A glutamate on a loop of the target sits among arginines and aromatic rings supplied by an antibody. The target is a GFA family protein from Pseudomonadota, possibly a single domain of it, and the binder is an antibody Fv. All structures and binding outcomes here are computed predictions, not assay results.

Target sequence: MERTASCLCGDLRITVDGDPAQVNMCSCTECQRRSGSAFQLGTFFQESQIKAIEGESRIYTRTGGSGNAIDLHFCPTCGVSVYFRPAARPSIVGIHGGCFADPDFPAPNTAGWNKHKHDWVVIPDGTEGFDENPQ

Starting antibody: VH: EVQLVQSGAEVKKPGESLKISCKGSGYDFTKRYLGWVRQMPGKGLEWMGIIWPRDSYTRYSPSFQGQVTISADKSISTAYLQWSSLKASDTAMYYCARRSKDSLTRALAIWGQGTMVTVSS VL: DIQMTQSPSTLSASVGDRVTITCRASQSIYSYLAWYQQRPGKAPKLLIYKASTLESGVPSRFSGSGSGTEFTLTISSLQPDDFATYYCQHGSSNSYWITFGQGTKVEIK

Numbering runs sequentially along each chain rather than following an antibody scheme. The glutamate is target Glu56, which forms salt bridges with heavy-chain Arg32 and Arg99 and lies against heavy-chain Tyr33 and Trp52. CDR-H3 meets the target strand at Ile53, while the light chain covers target Glu47, Ile59 and Arg85. Each variant is compared with the working design, meaning the best one so far.

The first substitution, heavy-chain S103T, is predicted to be beneficial. Serine in this CDR-H3 position pairs its backbone with that of target Ile53 and hydrogen-bonds to the Gly55 backbone. Threonine keeps these bonds and adds another to the Ile53 backbone, while heavy-chain Tyr33 gains contact with target Ser57. The branched side chain may hold its hydroxyl in a more useful orientation. This variant becomes the working design.

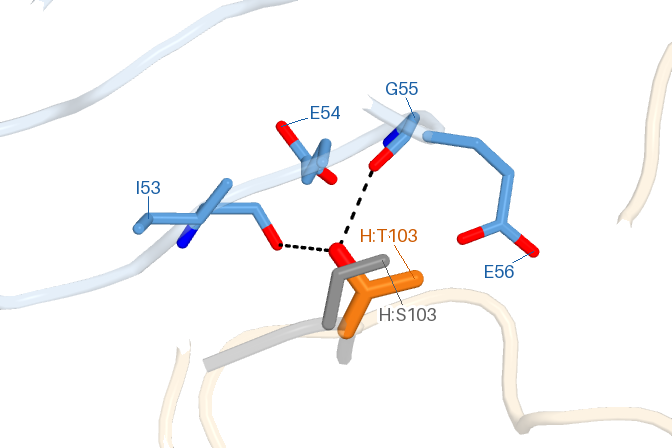
Heavy-chain S103T, with the old side chain in gray, the new one in orange, and target Ile53 through Glu56 in blue. The close-ups each come from a single predicted structure, whose polar contacts are dashed; the text goes by what most predictions agree on, which may be fewer bonds.

Heavy-chain Y57W is predicted to be neutral. Either ring rests against target Arg58 from CDR-H2, so the larger indole seems to offer little extra. Elsewhere, light-chain Ser93 loses a backbone hydrogen bond to target His73. The tyrosine stays.

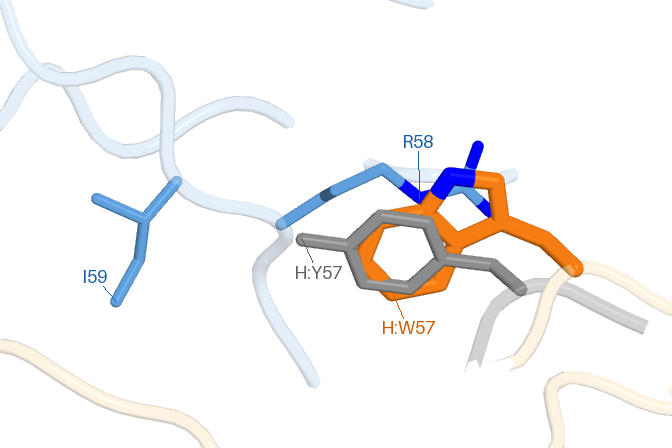
Heavy-chain Y57W beside target Arg58 and Ile59.

With heavy-chain K31R+W52E, predicted affinity is much lower. The original lysine forms a salt bridge with target Asp11, and the tryptophan covers target Glu56 and Pro76. The variant cannot be placed reliably, so its contacts are unknown. Arginine preserves the charge, which makes a new acid beside Glu56 the likelier culprit, though the pair does not separate the effects.

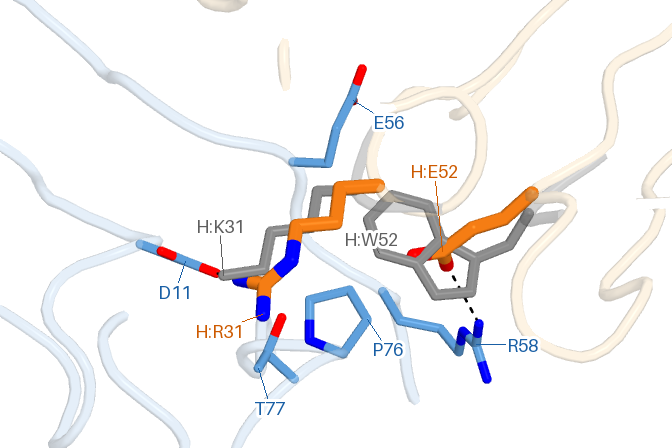
Heavy-chain K31R+W52E with target Asp11, Glu56, Arg58 and Pro76.

Heavy-chain T103S + light-chain N94S underperforms in silico. Reverting to serine gives up the added bond to the target Ile53 backbone, and shortening the light-chain asparagine removes a hydrogen bond to target Arg85 while preserving contact. New links to target Glu56, from heavy-chain Ser103 and Arg106, apparently fail to compensate. Undoing the earlier gain could account for the decline.

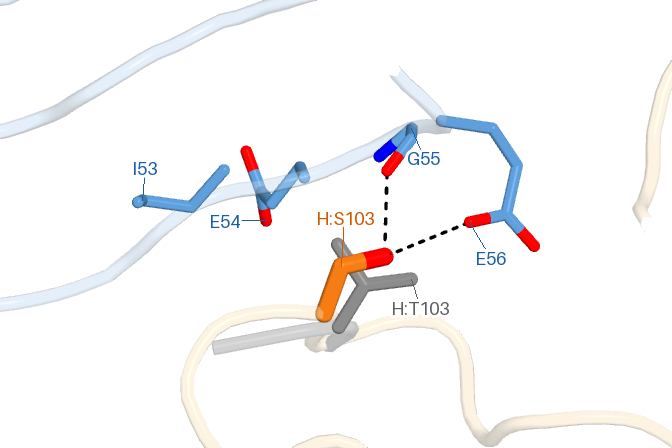
Heavy-chain T103S alongside target Ile53, Gly55 and Glu56.

The modelled interaction gets much weaker with heavy-chain D102Y + light-chain Y96H. The heavy-chain aspartate only grazes target Ala52 and Ile53, whereas the light-chain tyrosine lies against target Ile59 and hydrogen-bonds to its backbone. No dependable complex emerges. Histidine may be too short to reach that backbone, or the new ring may crowd CDR-H3.

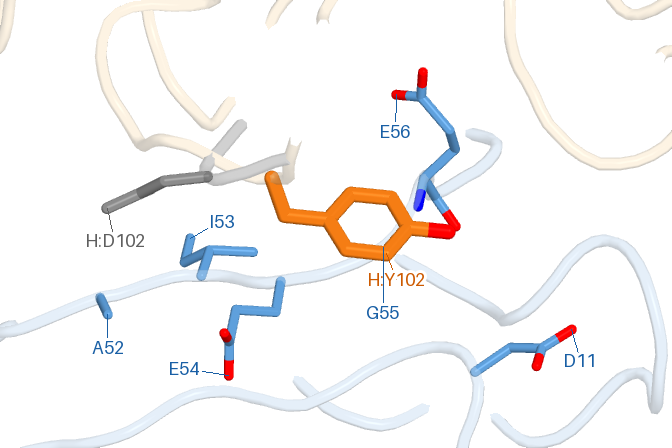
Heavy-chain D102Y, overlaid on the earlier design's pose, near target Ala52 and Ile53.

Heavy-chain T103E + light-chain N94E is predicted to be strongly deleterious. The heavy-chain glutamate loses threonine's bonds to the target backbone and scarcely reaches Ile53. The light-chain glutamate might seem a natural partner for target Arg85, but it ends up near target Asp71, where repulsion is likely. Light-chain Lys50 and Ser93 also lose their hydrogen bonds to the target.

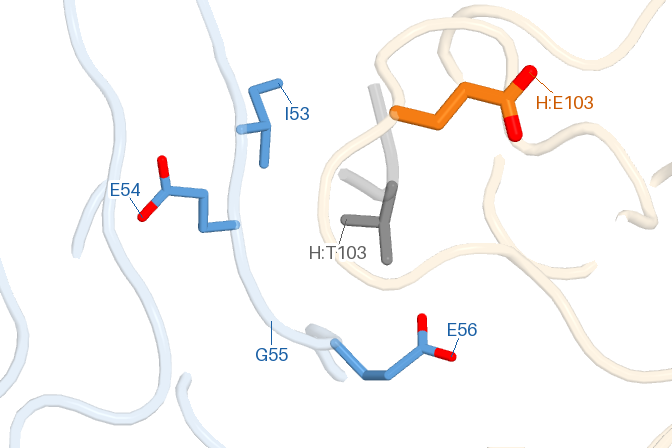
Heavy-chain T103E next to target Ile53 through Glu56.

The heavy-chain R32H+W52H variant is expected to be a much weaker binder. Both original residues engage target Glu56, arginine through charge and tryptophan through its broad ring. Histidine is smaller and mostly uncharged at neutral pH, so it plausibly does neither job well, although the modelled arrangement is too uncertain to confirm this.

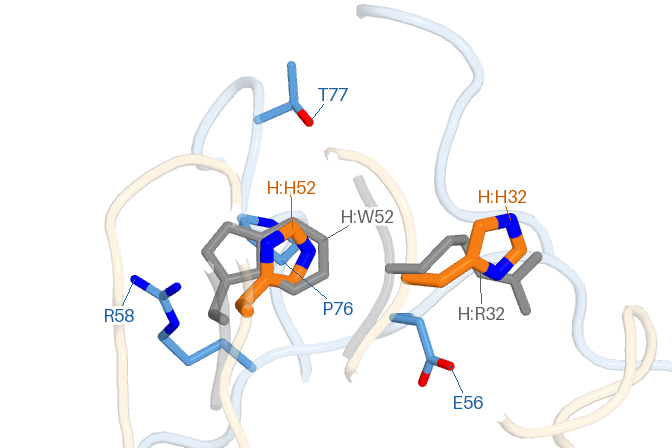
Heavy-chain R32H+W52H with target Glu56, Arg58 and Pro76.

Heavy-chain W52I, made alone, gives much lower predicted affinity. Isoleucine still touches target Pro76 but no longer reaches Glu56, and heavy-chain Tyr33 loses contact with target Ser57. Here the tryptophan's contribution is isolated. Hydrophobicity alone appears insufficient, probably because it takes a wide, flat side chain to span both the proline and the glutamate.

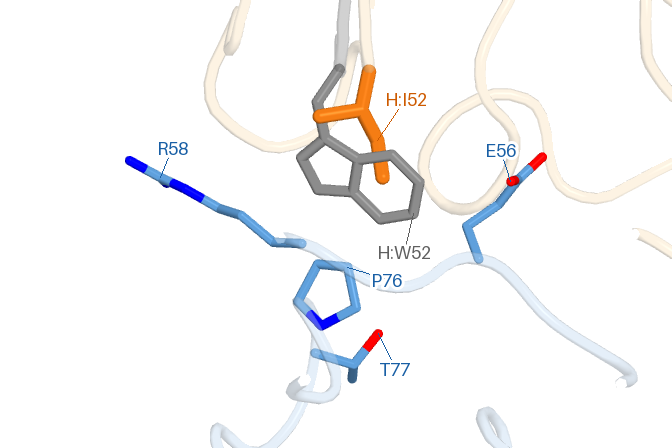
Heavy-chain W52I near target Glu56, Pro76 and Thr77.

Heavy-chain R32Y + light-chain Y96L underperforms badly in silico. The first substitution removes a positive charge paired with target Glu56, and the second removes the ring and hydroxyl facing target Ile59. Leucine has no side-chain group that could bond to the backbone there. Without a trustworthy structure or separate variants, either loss could be responsible.

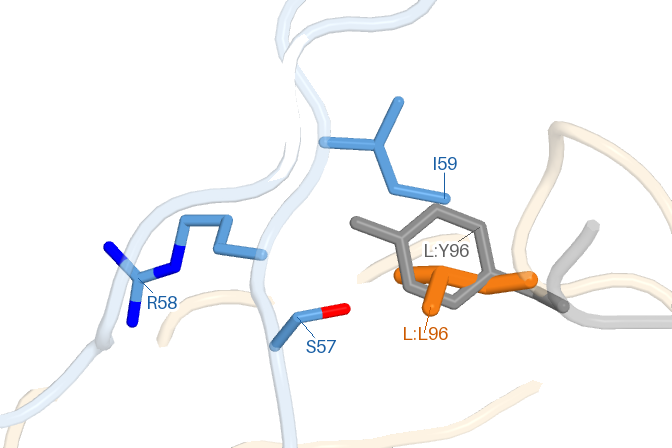
Light-chain Y96L beside target Ser57, Arg58 and Ile59.

For heavy-chain K31D + light-chain Y30W, the modelled interaction gets weaker. The salt bridge to target Asp11 gives way to two acids close together. Meanwhile, tryptophan keeps the tyrosine's contact with target Glu47 and extends to Pro90 and Ser91, and heavy-chain Arg54 gains a hydrogen bond to target Thr77. The charge reversal may outweigh these additions.

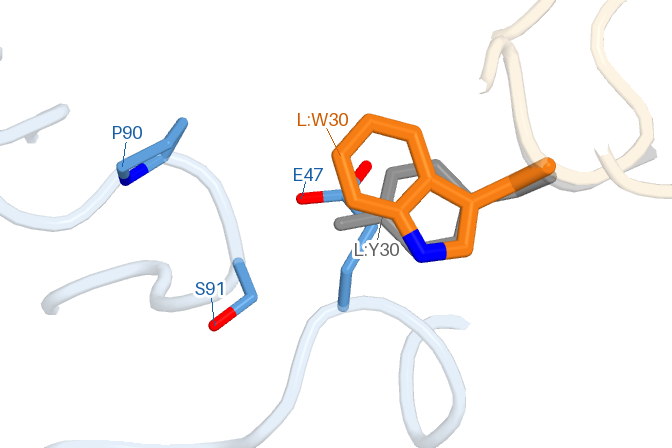
Light-chain Y30W with target Glu47, Pro90 and Ser91.

On its own, heavy-chain D55R is predicted to be highly deleterious. This CDR-H2 aspartate forms a salt bridge with target Arg58. The variant has no well-defined binding geometry, but the chemistry suggests a cause: a longer, positive side chain would face an arginine, turning attraction into repulsion.

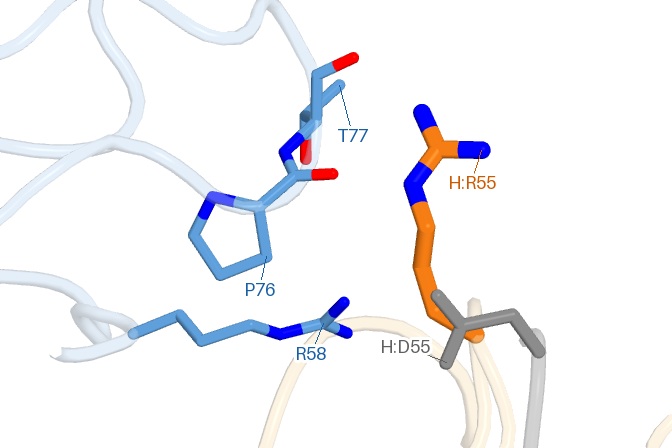
Heavy-chain D55R, superimposed on the earlier design's pose, near target Arg58, Pro76 and Thr77.

Predicted affinity is far lower for heavy-chain D102M + light-chain N94E. Methionine replaces an aspartate with little target contact, and glutamate replaces the asparagine bonded to target Arg85. The new contacts cannot be read with confidence. Both variants containing light-chain N94E fare poorly, consistent with repulsion from target Asp71, but neither tests it alone.

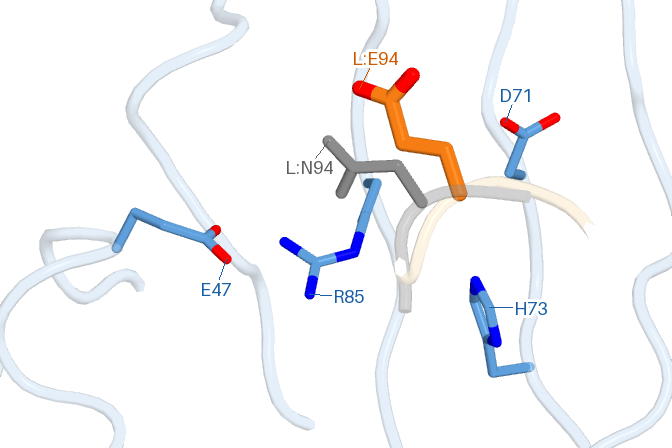
Light-chain N94E, laid onto the earlier design's pose, with target Asp71, His73 and Arg85.

Heavy-chain W52Y+T103H is expected to make a weaker binder. Tyrosine preserves the contacts with target Glu56 and Pro76, but histidine leans on target Glu54 and abandons the backbone bonds to Ile53 and Gly55. Heavy-chain Tyr33 and light-chain Lys50 also lose contacts, while heavy-chain Arg54 picks up target Thr77. The decline is milder than with heavy-chain W52I, suggesting that another large ring can at least partly stand in for tryptophan.

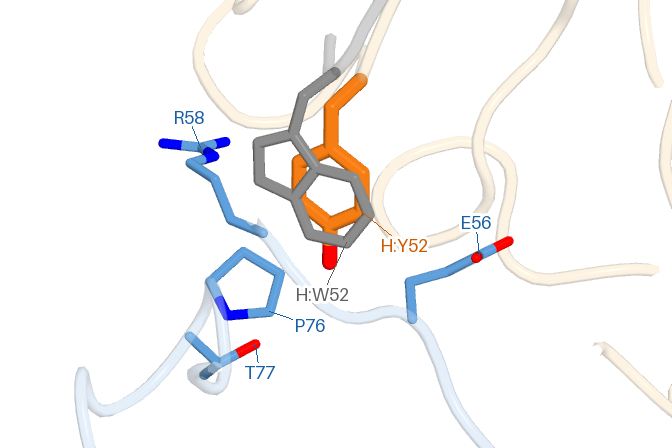
Heavy-chain W52Y beside target Glu56, Arg58 and Pro76.

Heavy-chain D102N + light-chain Y30L outperforms the working design in silico. Where aspartate hardly engaged, asparagine settles against target Ala52 and hydrogen-bonds to the Ile53 backbone, perhaps because an amide can donate a bond that a carboxylate cannot. Heavy-chain Leu104 also reaches Ala52, and the new light-chain leucine maintains contact with target Glu47.

There are apparent costs: heavy-chain Arg32 loses its salt bridge, light-chain Lys50 loses its bond to the target Lys51 backbone, and heavy-chain Arg106 approaches the like-charged target Arg85. Neither substitution can take sole credit, and both enter the working design.

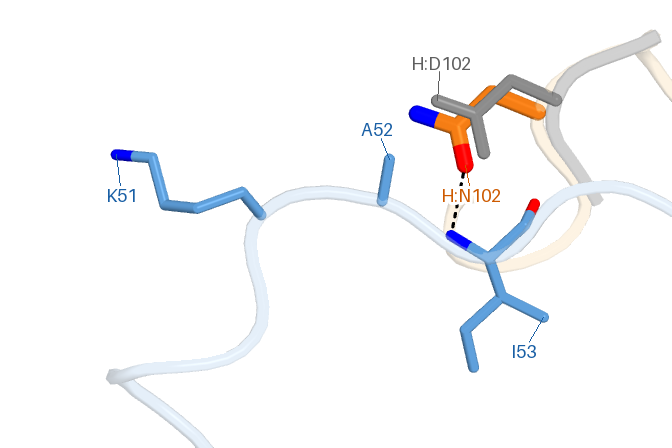
Heavy-chain D102N alongside target Lys51, Ala52 and Ile53.

With light-chain T53S+N94S, the modelled interaction gets stronger. Light-chain position 53 has no stable target contact before or after. In the current working design, light-chain Asn94 only brushes target Ile59 and Asp71, and serine does much the same while also skimming Thr61. Unlike the earlier N94S variant, this one has no asparagine bond to target Arg85 to lose. The contacts do not explain the gain, but both substitutions are kept.

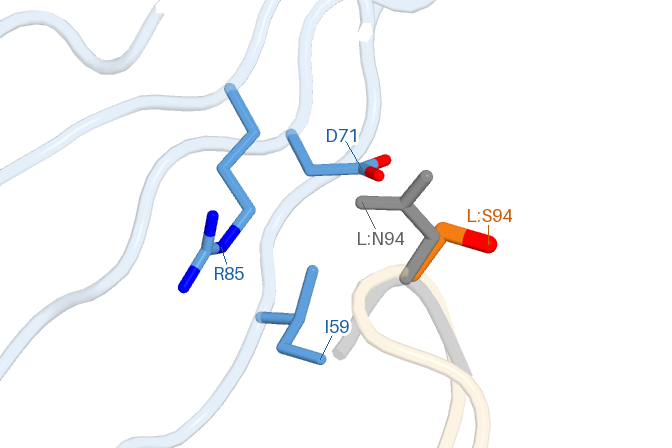
Light-chain N94S near target Ile59, Asp71 and Arg85.

The best design overall combines heavy-chain D102N+S103T with light-chain Y30L+T53S+N94S. Its predicted affinity is much higher than that of the starting antibody, and its interface is modelled with confidence.

Final antibody: VH: EVQLVQSGAEVKKPGESLKISCKGSGYDFTKRYLGWVRQMPGKGLEWMGIIWPRDSYTRYSPSFQGQVTISADKSISTAYLQWSSLKASDTAMYYCARRSKNTLTRALAIWGQGTMVTVSS VL: DIQMTQSPSTLSASVGDRVTITCRASQSILSYLAWYQQRPGKAPKLLIYKASSLESGVPSRFSGSGSGTEFTLTISSLQPDDFATYYCQHGSSSSYWITFGQGTKVEIK

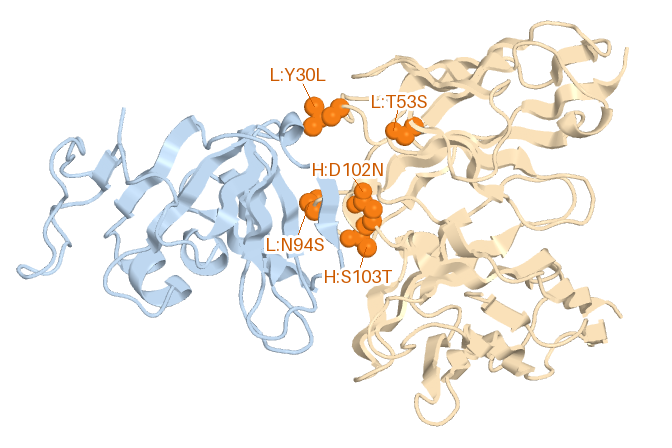
The final complex, with the target in pale blue, the antibody in pale orange, and side chains that differ from the start as orange spheres.

Against this target, the predictions favor a CDR-H3 that hydrogen-bonds to the backbone around target Ile53 and Gly55. Compact, neutral polar residues suit the job, with asparagine at heavy-chain 102 and threonine at 103, while heavy-chain Leu104 supplies hydrophobic contact. They also favor a broad aromatic at heavy-chain 52, preferably tryptophan, spanning target Glu56 and Pro76.

Around these, the preferred charges are complementary: heavy-chain Asp55 opposite target Arg58, heavy-chain Lys31 opposite target Asp11, and heavy-chain Arg32 and Arg99 near target Glu56. Light-chain Tyr96 looks worth keeping against target Ile59, though that evidence comes from paired substitutions. There is more freedom at heavy-chain 57, which accepts tyrosine or tryptophan, and at light-chain 30 and 94, where leucine and serine suffice.

The predictions argue against shrinking heavy-chain Trp52, reversing the charge of heavy-chain Asp55 and, less directly, putting long or bulky residues at heavy-chain 103 or acids beside target Asp11, Glu56 or Asp71.